The binder covered a stretch of helices, strands and loops on a STAS domain-containing protein from an unclassified Lebetimonas, a surface mixing hydrophobic and charged side chains. It was a nanobody of 124 residues, numbered here sequentially rather than by an antibody scheme. All structures and binding effects were computed, and none was measured.

Target sequence: MGVLKSYTGKKVLIRPQGFLDSQNASLIITPQDINNFINRKIKYVSIDFGKIISVNISGMRFLNDIFERLYKNNIECAIFSANKQIVDISLRIENRYFNIYENEEVEKLFTSEEIITKDIYICCIKFNNF

Starting nanobody: QVQLQESGGGLVQAGGSLRLSCATSTHIFNLQLMAWFRQAPGKEREFVAVLRINGGRTDYANSVKNRFTISRDNAKNTVYLQMNSLKPEDTAVYYCAASPVIPSSYSYDKFSNWGQGTQVTVSS

Structure prediction before any mutation:
């Protein structure tokens, strides 16, 4: 399972592929990654699920535990482009610490504006892309 | 699947206020979006208001901005629509809707979970 991480400003994009279980989840975001995110004051961590074929519930729960730790450090987490099976499994997780966006374009609308004039830009960008 | 039940509809004079409720059969945090739509006779369902469950962000159709407020009570797994300064044009069946993902638009075809609706009638 290859895991590419891209840093842009205060945002990290992670693009895994293949299968997600509790063992693979620890390879997507490692303890060192968590320390790096905190030290670099990352605000958003988003995972592209477009090339994830399937997940099991234990994998999503493990990932959610990582998201909880990031949330407690003021890092907002999300997944996007997940297929219907993965969305259905994700909804079985109580106390989710991540947003689910339909695709990358929607995710960018919610992660591109926190610095400048959030109320104005978030409203305009979200609905102008309809 | 997720069951949604609207309540609080009725007849009200123009300028009046009404609060709609939408109870969910599941914990509200099992959803990403809760929304209100409305449908006047002979028209398509139109977006009214939306609440993002994570983060609490809200948004509104231009026709209801500053008059309607969407809110929630997590303990009751209920979403509300407070409607103030009602106009005859607000007469419609109001529907509660839910989505498991945050979609690219708030058109009704992006939502798959719907309540049965509650009638709101605003007299002139």
């Amino acid at each position: 399972m290859g895991v590419l991480k891209s840093y842009t400003g205060k945002k990290v994009l992670i693009r895994p592929q293949g299968f997600l279980d509790s063992q693979n989840a620890s390879l997507i975001i490692t303890p060192q990654d968590i320390n790096n995110f905190i030290n670099r004051k990352i605000k958003y961590v988003s995972i592209d699920f477009g090339k994830i074929i399937s997940v099991n519930i234990s994998g999503m729960r493990f990932l959610n535990d990582i998201f909880e730790r990031l949330y407690k450090n003021n890092i907002e987490c999300a997944i996007f482009s997940a297929n219907k099976q993965i969305v259905d499994i994700s909804l079985r997780i109580e106390n989710r610490y991540f947003n689910i966006y339909e695709n990358e374009e929607v995710e960018k609308l919610f992660t591109s504006e926190e610095i400048i004039t959030k109320d104005i830009y978030i409203c305009c960008i979200k609905f102008n892309n309809f | 699947q997720v069951q949604l039940q609207e309540s609080g509809g009725g007849l009200v004079q123009a300028g009046g206020s009404l609060r709609l409720s939408c109870a969910t059969s599941t914990h509200i945090f099992n959803l990403q979006l809760m929304a209100w739509f409305r449908q006047a006779p002979g028209k398509e369902r139109e977006f009214v208001a939306v609440l993002r469950i994570n983060g609490g962000r809200t948004d509104y159709a231009n026709s209801v901005k500053n008059r309607f407020t969407i809110s929630r009570d997590n303990a009751k797994n209920t979403v509300y629509l407070q409607m103030n300064s009602l106009k005859p044009e607000d007469t419609a069946v109001y529907y509660c809707a839910a989505s498991p993902v945050i979609p690219s638009s708030y058109s009704y075809d992006k939502f798959s979970n719907w309540g049965q609706g509650t009638q709101v009638t605003v007299s002139s």

Each round mutated the parent sequence, meaning the best design so far, and was judged against it.

Round 1 made P100I and I102F in CDR3. The binder's Pro100 had rested on target Leu91, while its Ile102 lay against target Asn99, Tyr101 and Phe110 and formed backbone hydrogen bonds with target Ile100 and Glu102. The predicted effect was strongly positive, and both mutations were kept. In a shifted pose, the new isoleucine reached target Val87, Ser90, Leu91, Arg96 and Ile100, and the phenylalanine added Tyr121 to the old contacts. Fuller hydrophobic packing probably helped, though neither mutation could be credited alone.

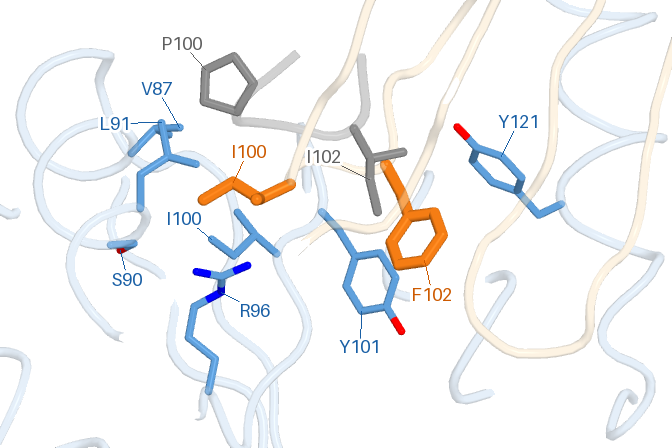
P100I and I102F near target Val87, Leu91 and Tyr121, with old side chains gray, new ones orange and target residues blue. Each close-up shows one of several predicted models, with close polar atoms joined by dashes; only those that persist from model to model count as bonds in the text.

Round 2 combined R52Q in CDR2 with Y106W and S112D in CDR3. Arg52 had hydrogen-bonded to the backbone of target Lys118, Tyr106 had touched target Ile125, and Ser112 had no lasting partner. The variant was predicted to bind more weakly. The pose moved, with glutamine only grazing target Phe110, tryptophan lying on Phe127 and aspartate unpaired. Losing the hydrogen bond may have contributed.

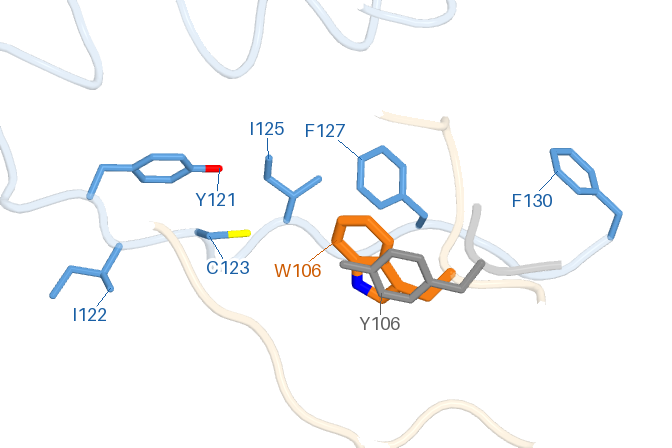
Y106W beside target Ile125 and Phe127.

Round 3 tried S104L and S105R in CDR3. Ser104 had hydrogen-bonded to target Glu102 through both backbone and side chain, while Ser105 brushed target Ile125 and Asn129. The predicted effect was strongly negative. No reliable pose emerged, perhaps because leucine lacks the hydroxyl or because the larger residues crowded the loop.

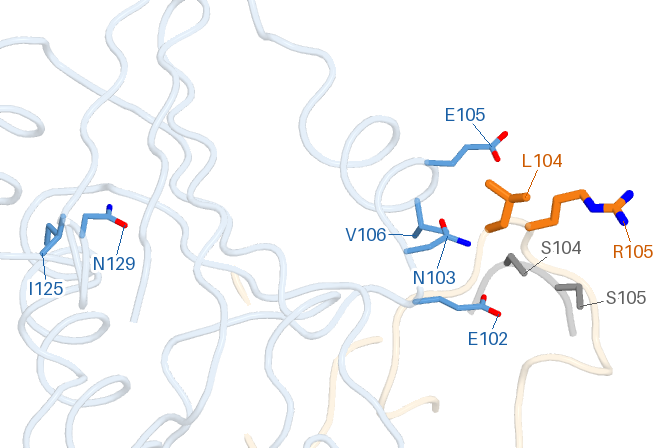
S104L and S105R near target Glu102, Ile125 and Asn129.

Round 4 made R57I alone, replacing a CDR2 arginine that formed a salt bridge with target Asp119. Weaker binding was predicted. The isoleucine scarcely reached target Cys123, so the salt bridge seemed to have been traded for very little packing.

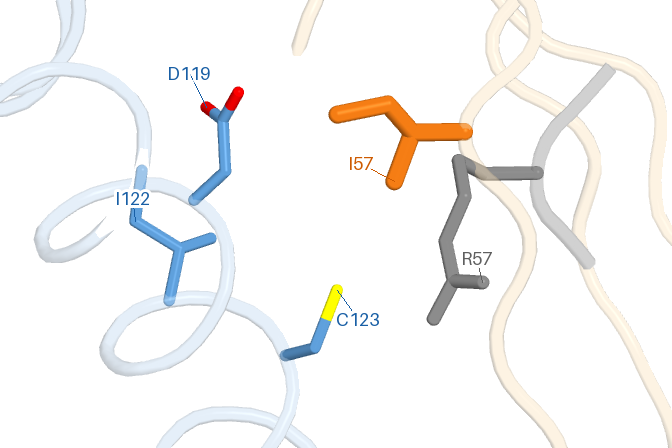
R57I with target Asp119, Ile122 and Cys123.

Round 5 joined R57I to Y106W and S112D, again starting from Arg57 on target Asp119, Tyr106 on target Ile125 and an unengaged Ser112. This design was predicted to bind more tightly and became the parent sequence. Ile57 now settled on target Ile122, and the binder's Gln32 and Arg52 gained hydrogen bonds to target Ile100 and Tyr101. Yet Trp106 had no stable contact, and Asp112 sat near the like-charged target Asp88. Each mutation had appeared in a losing variant, so the benefit apparently depended on the combination.

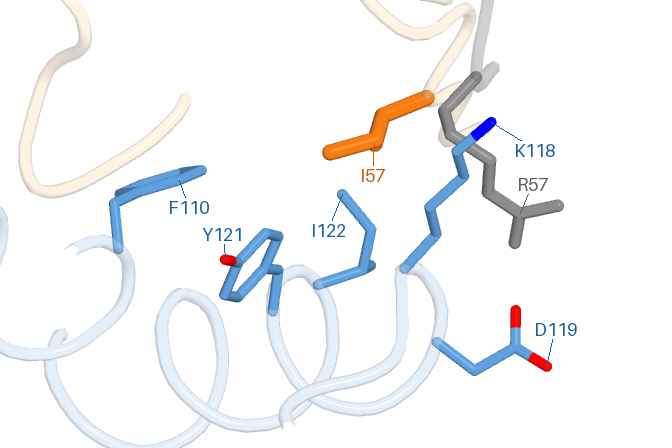
R57I among target Phe110, Asp119, Tyr121 and Ile122.

Round 6 paired G55D in CDR2 with S104M. Gly55 had no regular contact, and Ser104 still held target Glu102. Predicted binding was much weaker, and the complex could not be modelled with confidence. As in round 3, the Ser104 hydroxyl was gone, though replacing a flexible glycine could also have hurt.

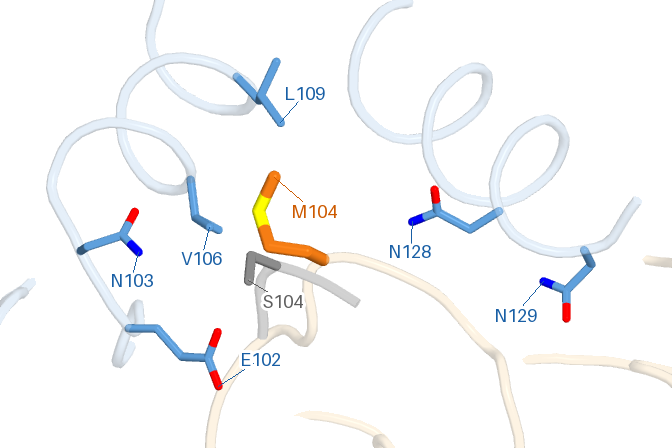
S104M near target Glu102, Asn103 and Val106.

Round 7 tested R52Q by itself. In this parent sequence, Arg52 hydrogen-bonded to target Tyr101 and leaned on Phe110. The predicted effect was positive, and the mutation was carried forward. Glutamine made no lasting contact, but the binder's Trp106 gained target Tyr121, its Phe102 regained Asn99, and its Lys65 no longer sat near the like-charged Lys126. Removing a long, charged side chain may have let neighboring residues seat better, a benefit not evident in round 2's different background.

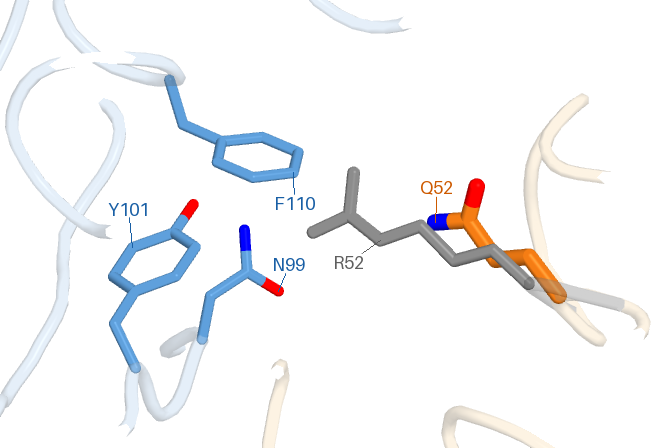
R52Q beside target Asn99, Tyr101 and Phe110.

Round 8 introduced I100G, F102I and P103L in CDR3. The binder's Ile100 had filled the patch around target Val87 and Leu91, Phe102 had lain among target Tyr101, Phe110 and Tyr121, and the Pro103 backbone had hydrogen-bonded to Tyr121. The result was predicted to bind far more weakly. Glycine hardly touched the patch, isoleucine missed target Asn99 and Tyr121, and leucine lost the hydrogen bond. The loop had probably given up too much packing.

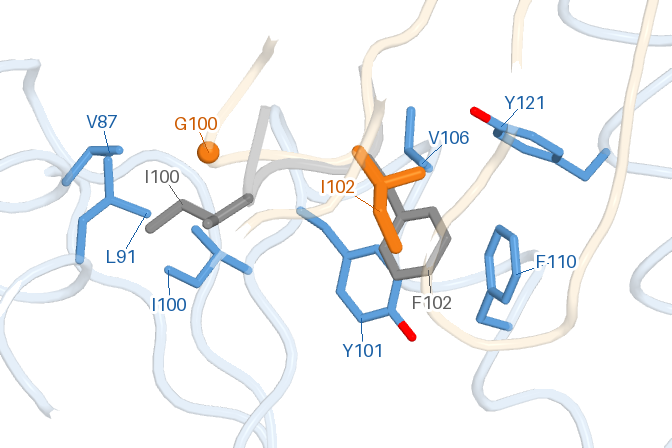
I100G and F102I with target Val87, Leu91, Tyr101 and Phe110.

Round 9 brought together N30D in CDR1, D59P in CDR2 and I100D. Asn30 had contacted target Glu94 and Arg96, Asp59 had touched target Ile122 and formed a salt bridge with Lys126, and the binder's Ile100 had covered the Val87 patch. The predicted effect was heavily negative, with no trustworthy pose. Plausible causes included a charge on the hydrophobic patch, an acid beside Glu94 and the missing salt bridge.

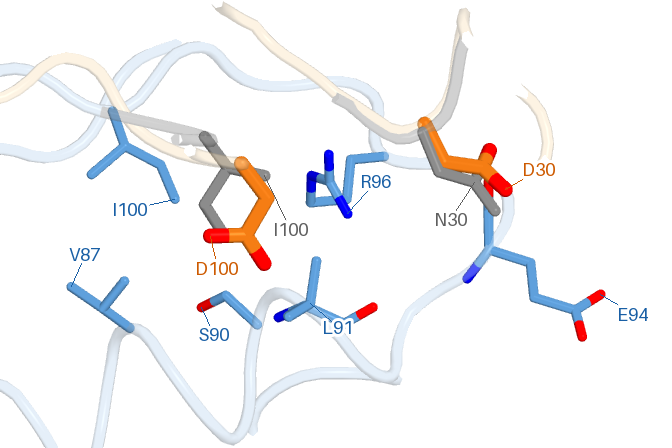
I100D and N30D, laid onto the parent sequence's pose, near target Val87, Leu91, Glu94 and Arg96.

Round 10 made D59L, S105D and D112S. Asp59 and Asp112 had formed salt bridges with target Lys126 and Lys84, respectively, and Ser105 had skimmed target Ile125. The model predicted weaker binding. Leucine still touched target Ile122 and Lys126, but both salt bridges vanished, and Asp105 made only glancing contacts, including with the acidic target Glu102. Poorer charge matching was a likely cause.

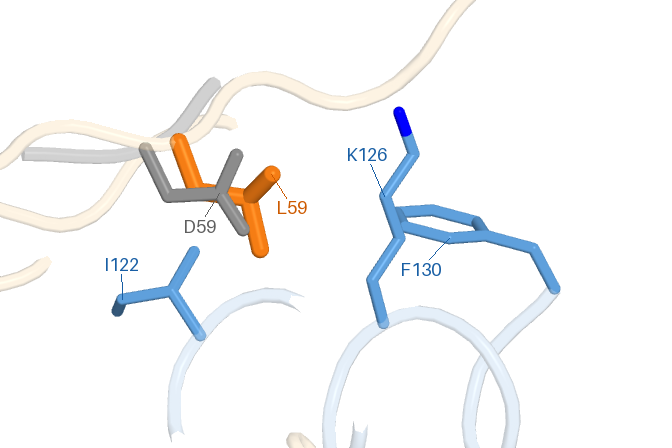
D59L with target Ile122, Lys126 and Phe130.

Round 11 changed only Ser105, which had lightly touched target Ile125, through S105I. The predicted effect was large and negative. Isoleucine packed against target Asn128, and the binder's Lys65 again approached target Lys126. These contacts hardly explained so large a loss, although a bulky, branched residue may have strained the loop.

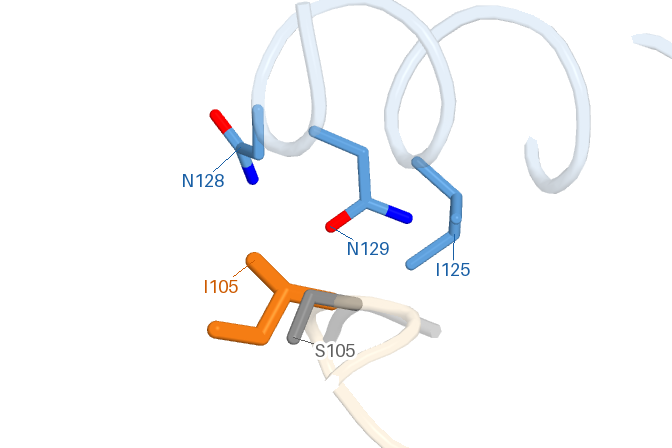
S105I near target Ile125, Asn128 and Asn129.

Round 12 combined N30H and D59T, at residues that had engaged target Glu94 and Arg96, and target Ile122 and Lys126, respectively. Binding was predicted to be much weaker. Histidine kept the old contacts and added a hydrogen bond to the Glu94 backbone, but threonine lost both partners and the pose shifted. Suspicion fell on the lost salt bridge, without an isolated test.

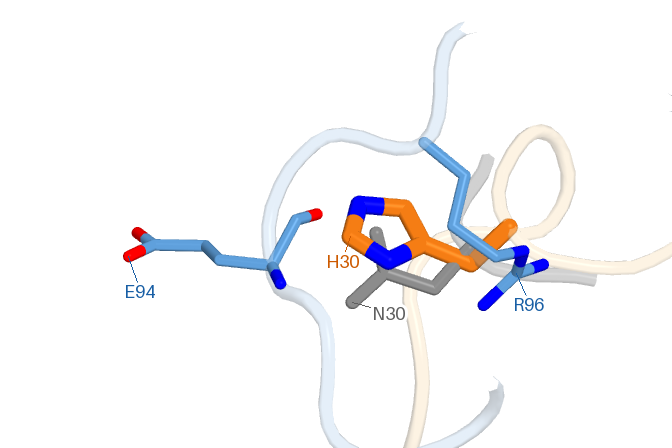
N30H beside target Glu94 and Arg96.

Round 13 tried I57L, F102R and P103Y. Ile57 had nestled among target Phe110, Lys118, Tyr121 and Ile122, while Phe102 and Pro103 had engaged the same aromatic region. The predicted effect was sharply negative. No dependable pose was found, and placing a charged arginine among aromatic rings was one of several possible reasons.

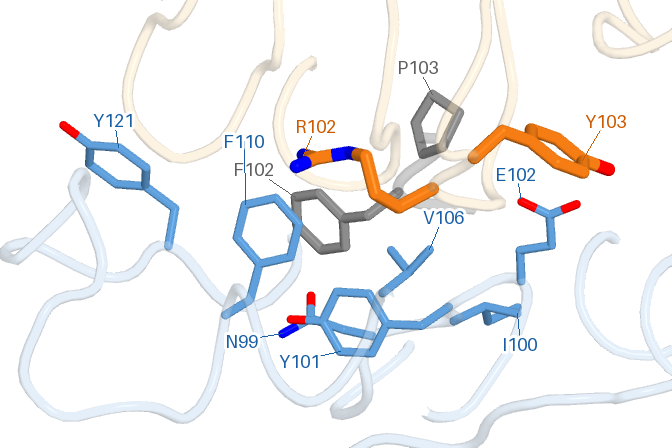
F102R and P103Y near target Tyr101, Phe110 and Tyr121.

Round 14 made the single mutation F102V, replacing the ring that touched target Asn99, Tyr101, Phe110 and Tyr121. The variant was predicted to bind more weakly. Valine kept the backbone hydrogen bonds and aromatic neighbors but exchanged target Asn99 for Val106, and the binder's Asp112 lost its salt bridge. The smaller side chain probably filled the site less completely.

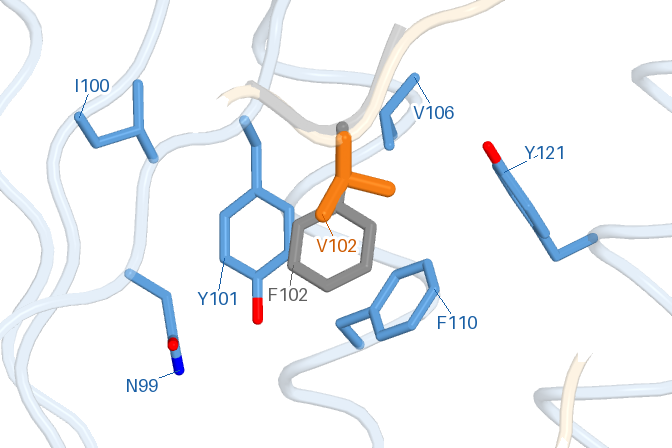
F102V among target Tyr101, Val106, Phe110 and Tyr121.

Round 15 paired V101L with P103I in CDR3. Val101 had packed against target Val87, Ile100, Tyr101 and Glu102, and Pro103 had hydrogen-bonded to target Tyr121. Far weaker binding was predicted. The hydrogen bond survived, but leucine lost target Tyr101 and the binder's Ile57 lost Tyr121. Such modest changes suggested a cost beyond contacts, perhaps the loss of proline's rigidity.

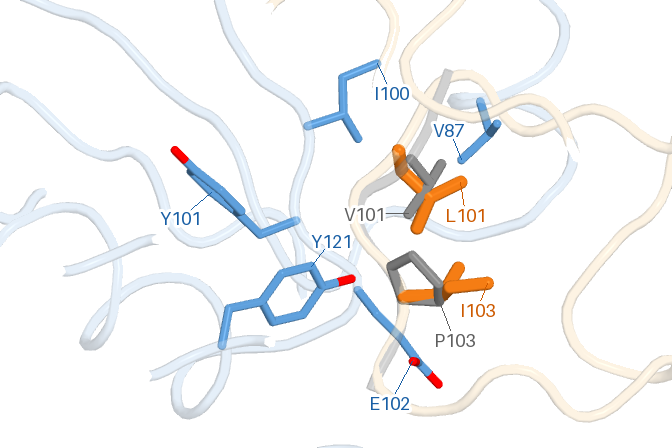
V101L and P103I with target Val87, Tyr101 and Tyr121.

Round 16 made V101I and P103L, starting from the same contacts with target Val87 through Glu102 and with Tyr121. The predicted effect was again strongly negative. Position 103 kept its hydrogen bond, but Ile101 missed target Tyr101 and the binder's Ile100 lost target Arg96. Either extra bulk at 101 or the missing proline could have altered the loop's fit.

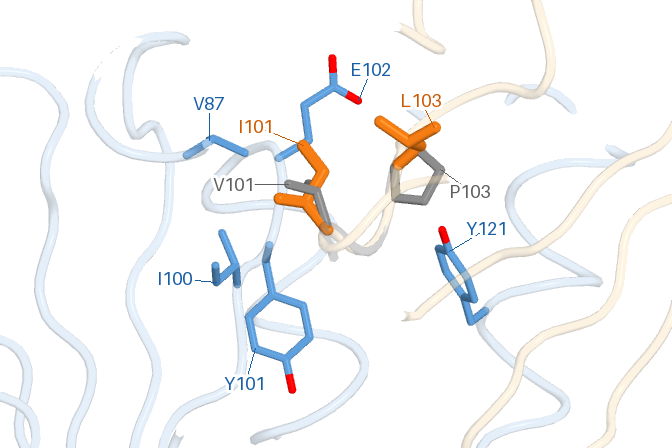
V101I and P103L with target Ile100, Tyr101 and Tyr121.

Round 17 combined V101S and S105R, replacing the valine on target Val87 and Ile100 and the serine that brushed target Ile125. The variant was predicted to bind much more weakly and had no convincing pose. Serine probably offered too little hydrophobic surface, and arginine at 105 had also accompanied the loss in round 3.

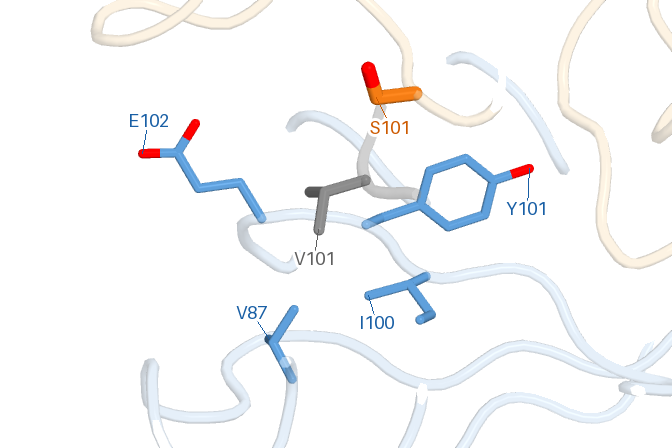
V101S near target Val87, Ile100, Tyr101 and Glu102.

The best design was that of round 7, carrying R52Q, R57I, P100I, I102F, Y106W and S112D. It had a confidently modelled interface and was predicted to bind far more tightly than the starting nanobody.

Final sequence: QVQLQESGGGLVQAGGSLRLSCATSTHIFNLQLMAWFRQAPGKEREFVAVLQINGGITDYANSVKNRFTISRDNAKNTVYLQMNSLKPEDTAVYYCAASIVFPSSWSYDKFDNWGQGTQVTVSS

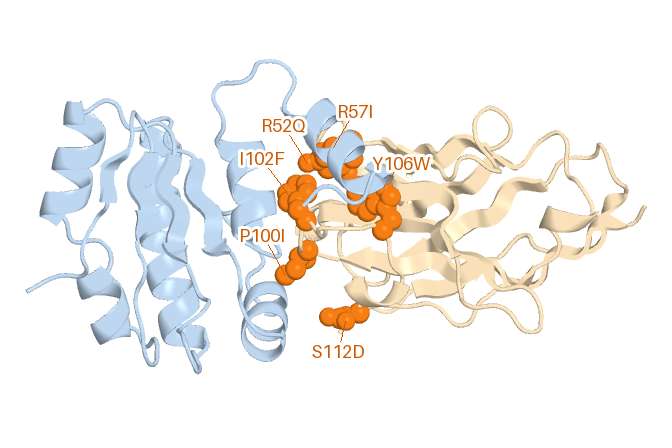
The whole final complex, with the target pale blue, the binder pale orange and side chains differing from the start as orange spheres.

Overall, the predictions favored a CDR3 that paired its backbone with target Ile100 and Glu102 and packed hydrophobic residues alongside. These were isoleucine at binder position 100 for the Val87 and Leu91 patch, valine at 101, and phenylalanine at 102 against target Tyr101, Phe110 and Tyr121. Proline at 103 and small serines at 104 and 105 were best retained, with Ser104 hydrogen-bonding to target Glu102. Around this core, the favored binder had Asp59, Lys110 and Asp112 opposite target Lys126, Glu102 and Lys84, respectively. Its Ile57, Trp106 and uncharged Gln52 appeared only in certain combinations to be an advantage.

The predictions argued against shrinking or charging the hydrophobic core, replacing Pro103, adding bulk at 104 or 105, and giving up the Asp59 salt bridge. Of these warnings, only F102V and S105I were tested alone, and the rest came from mutations made in groups.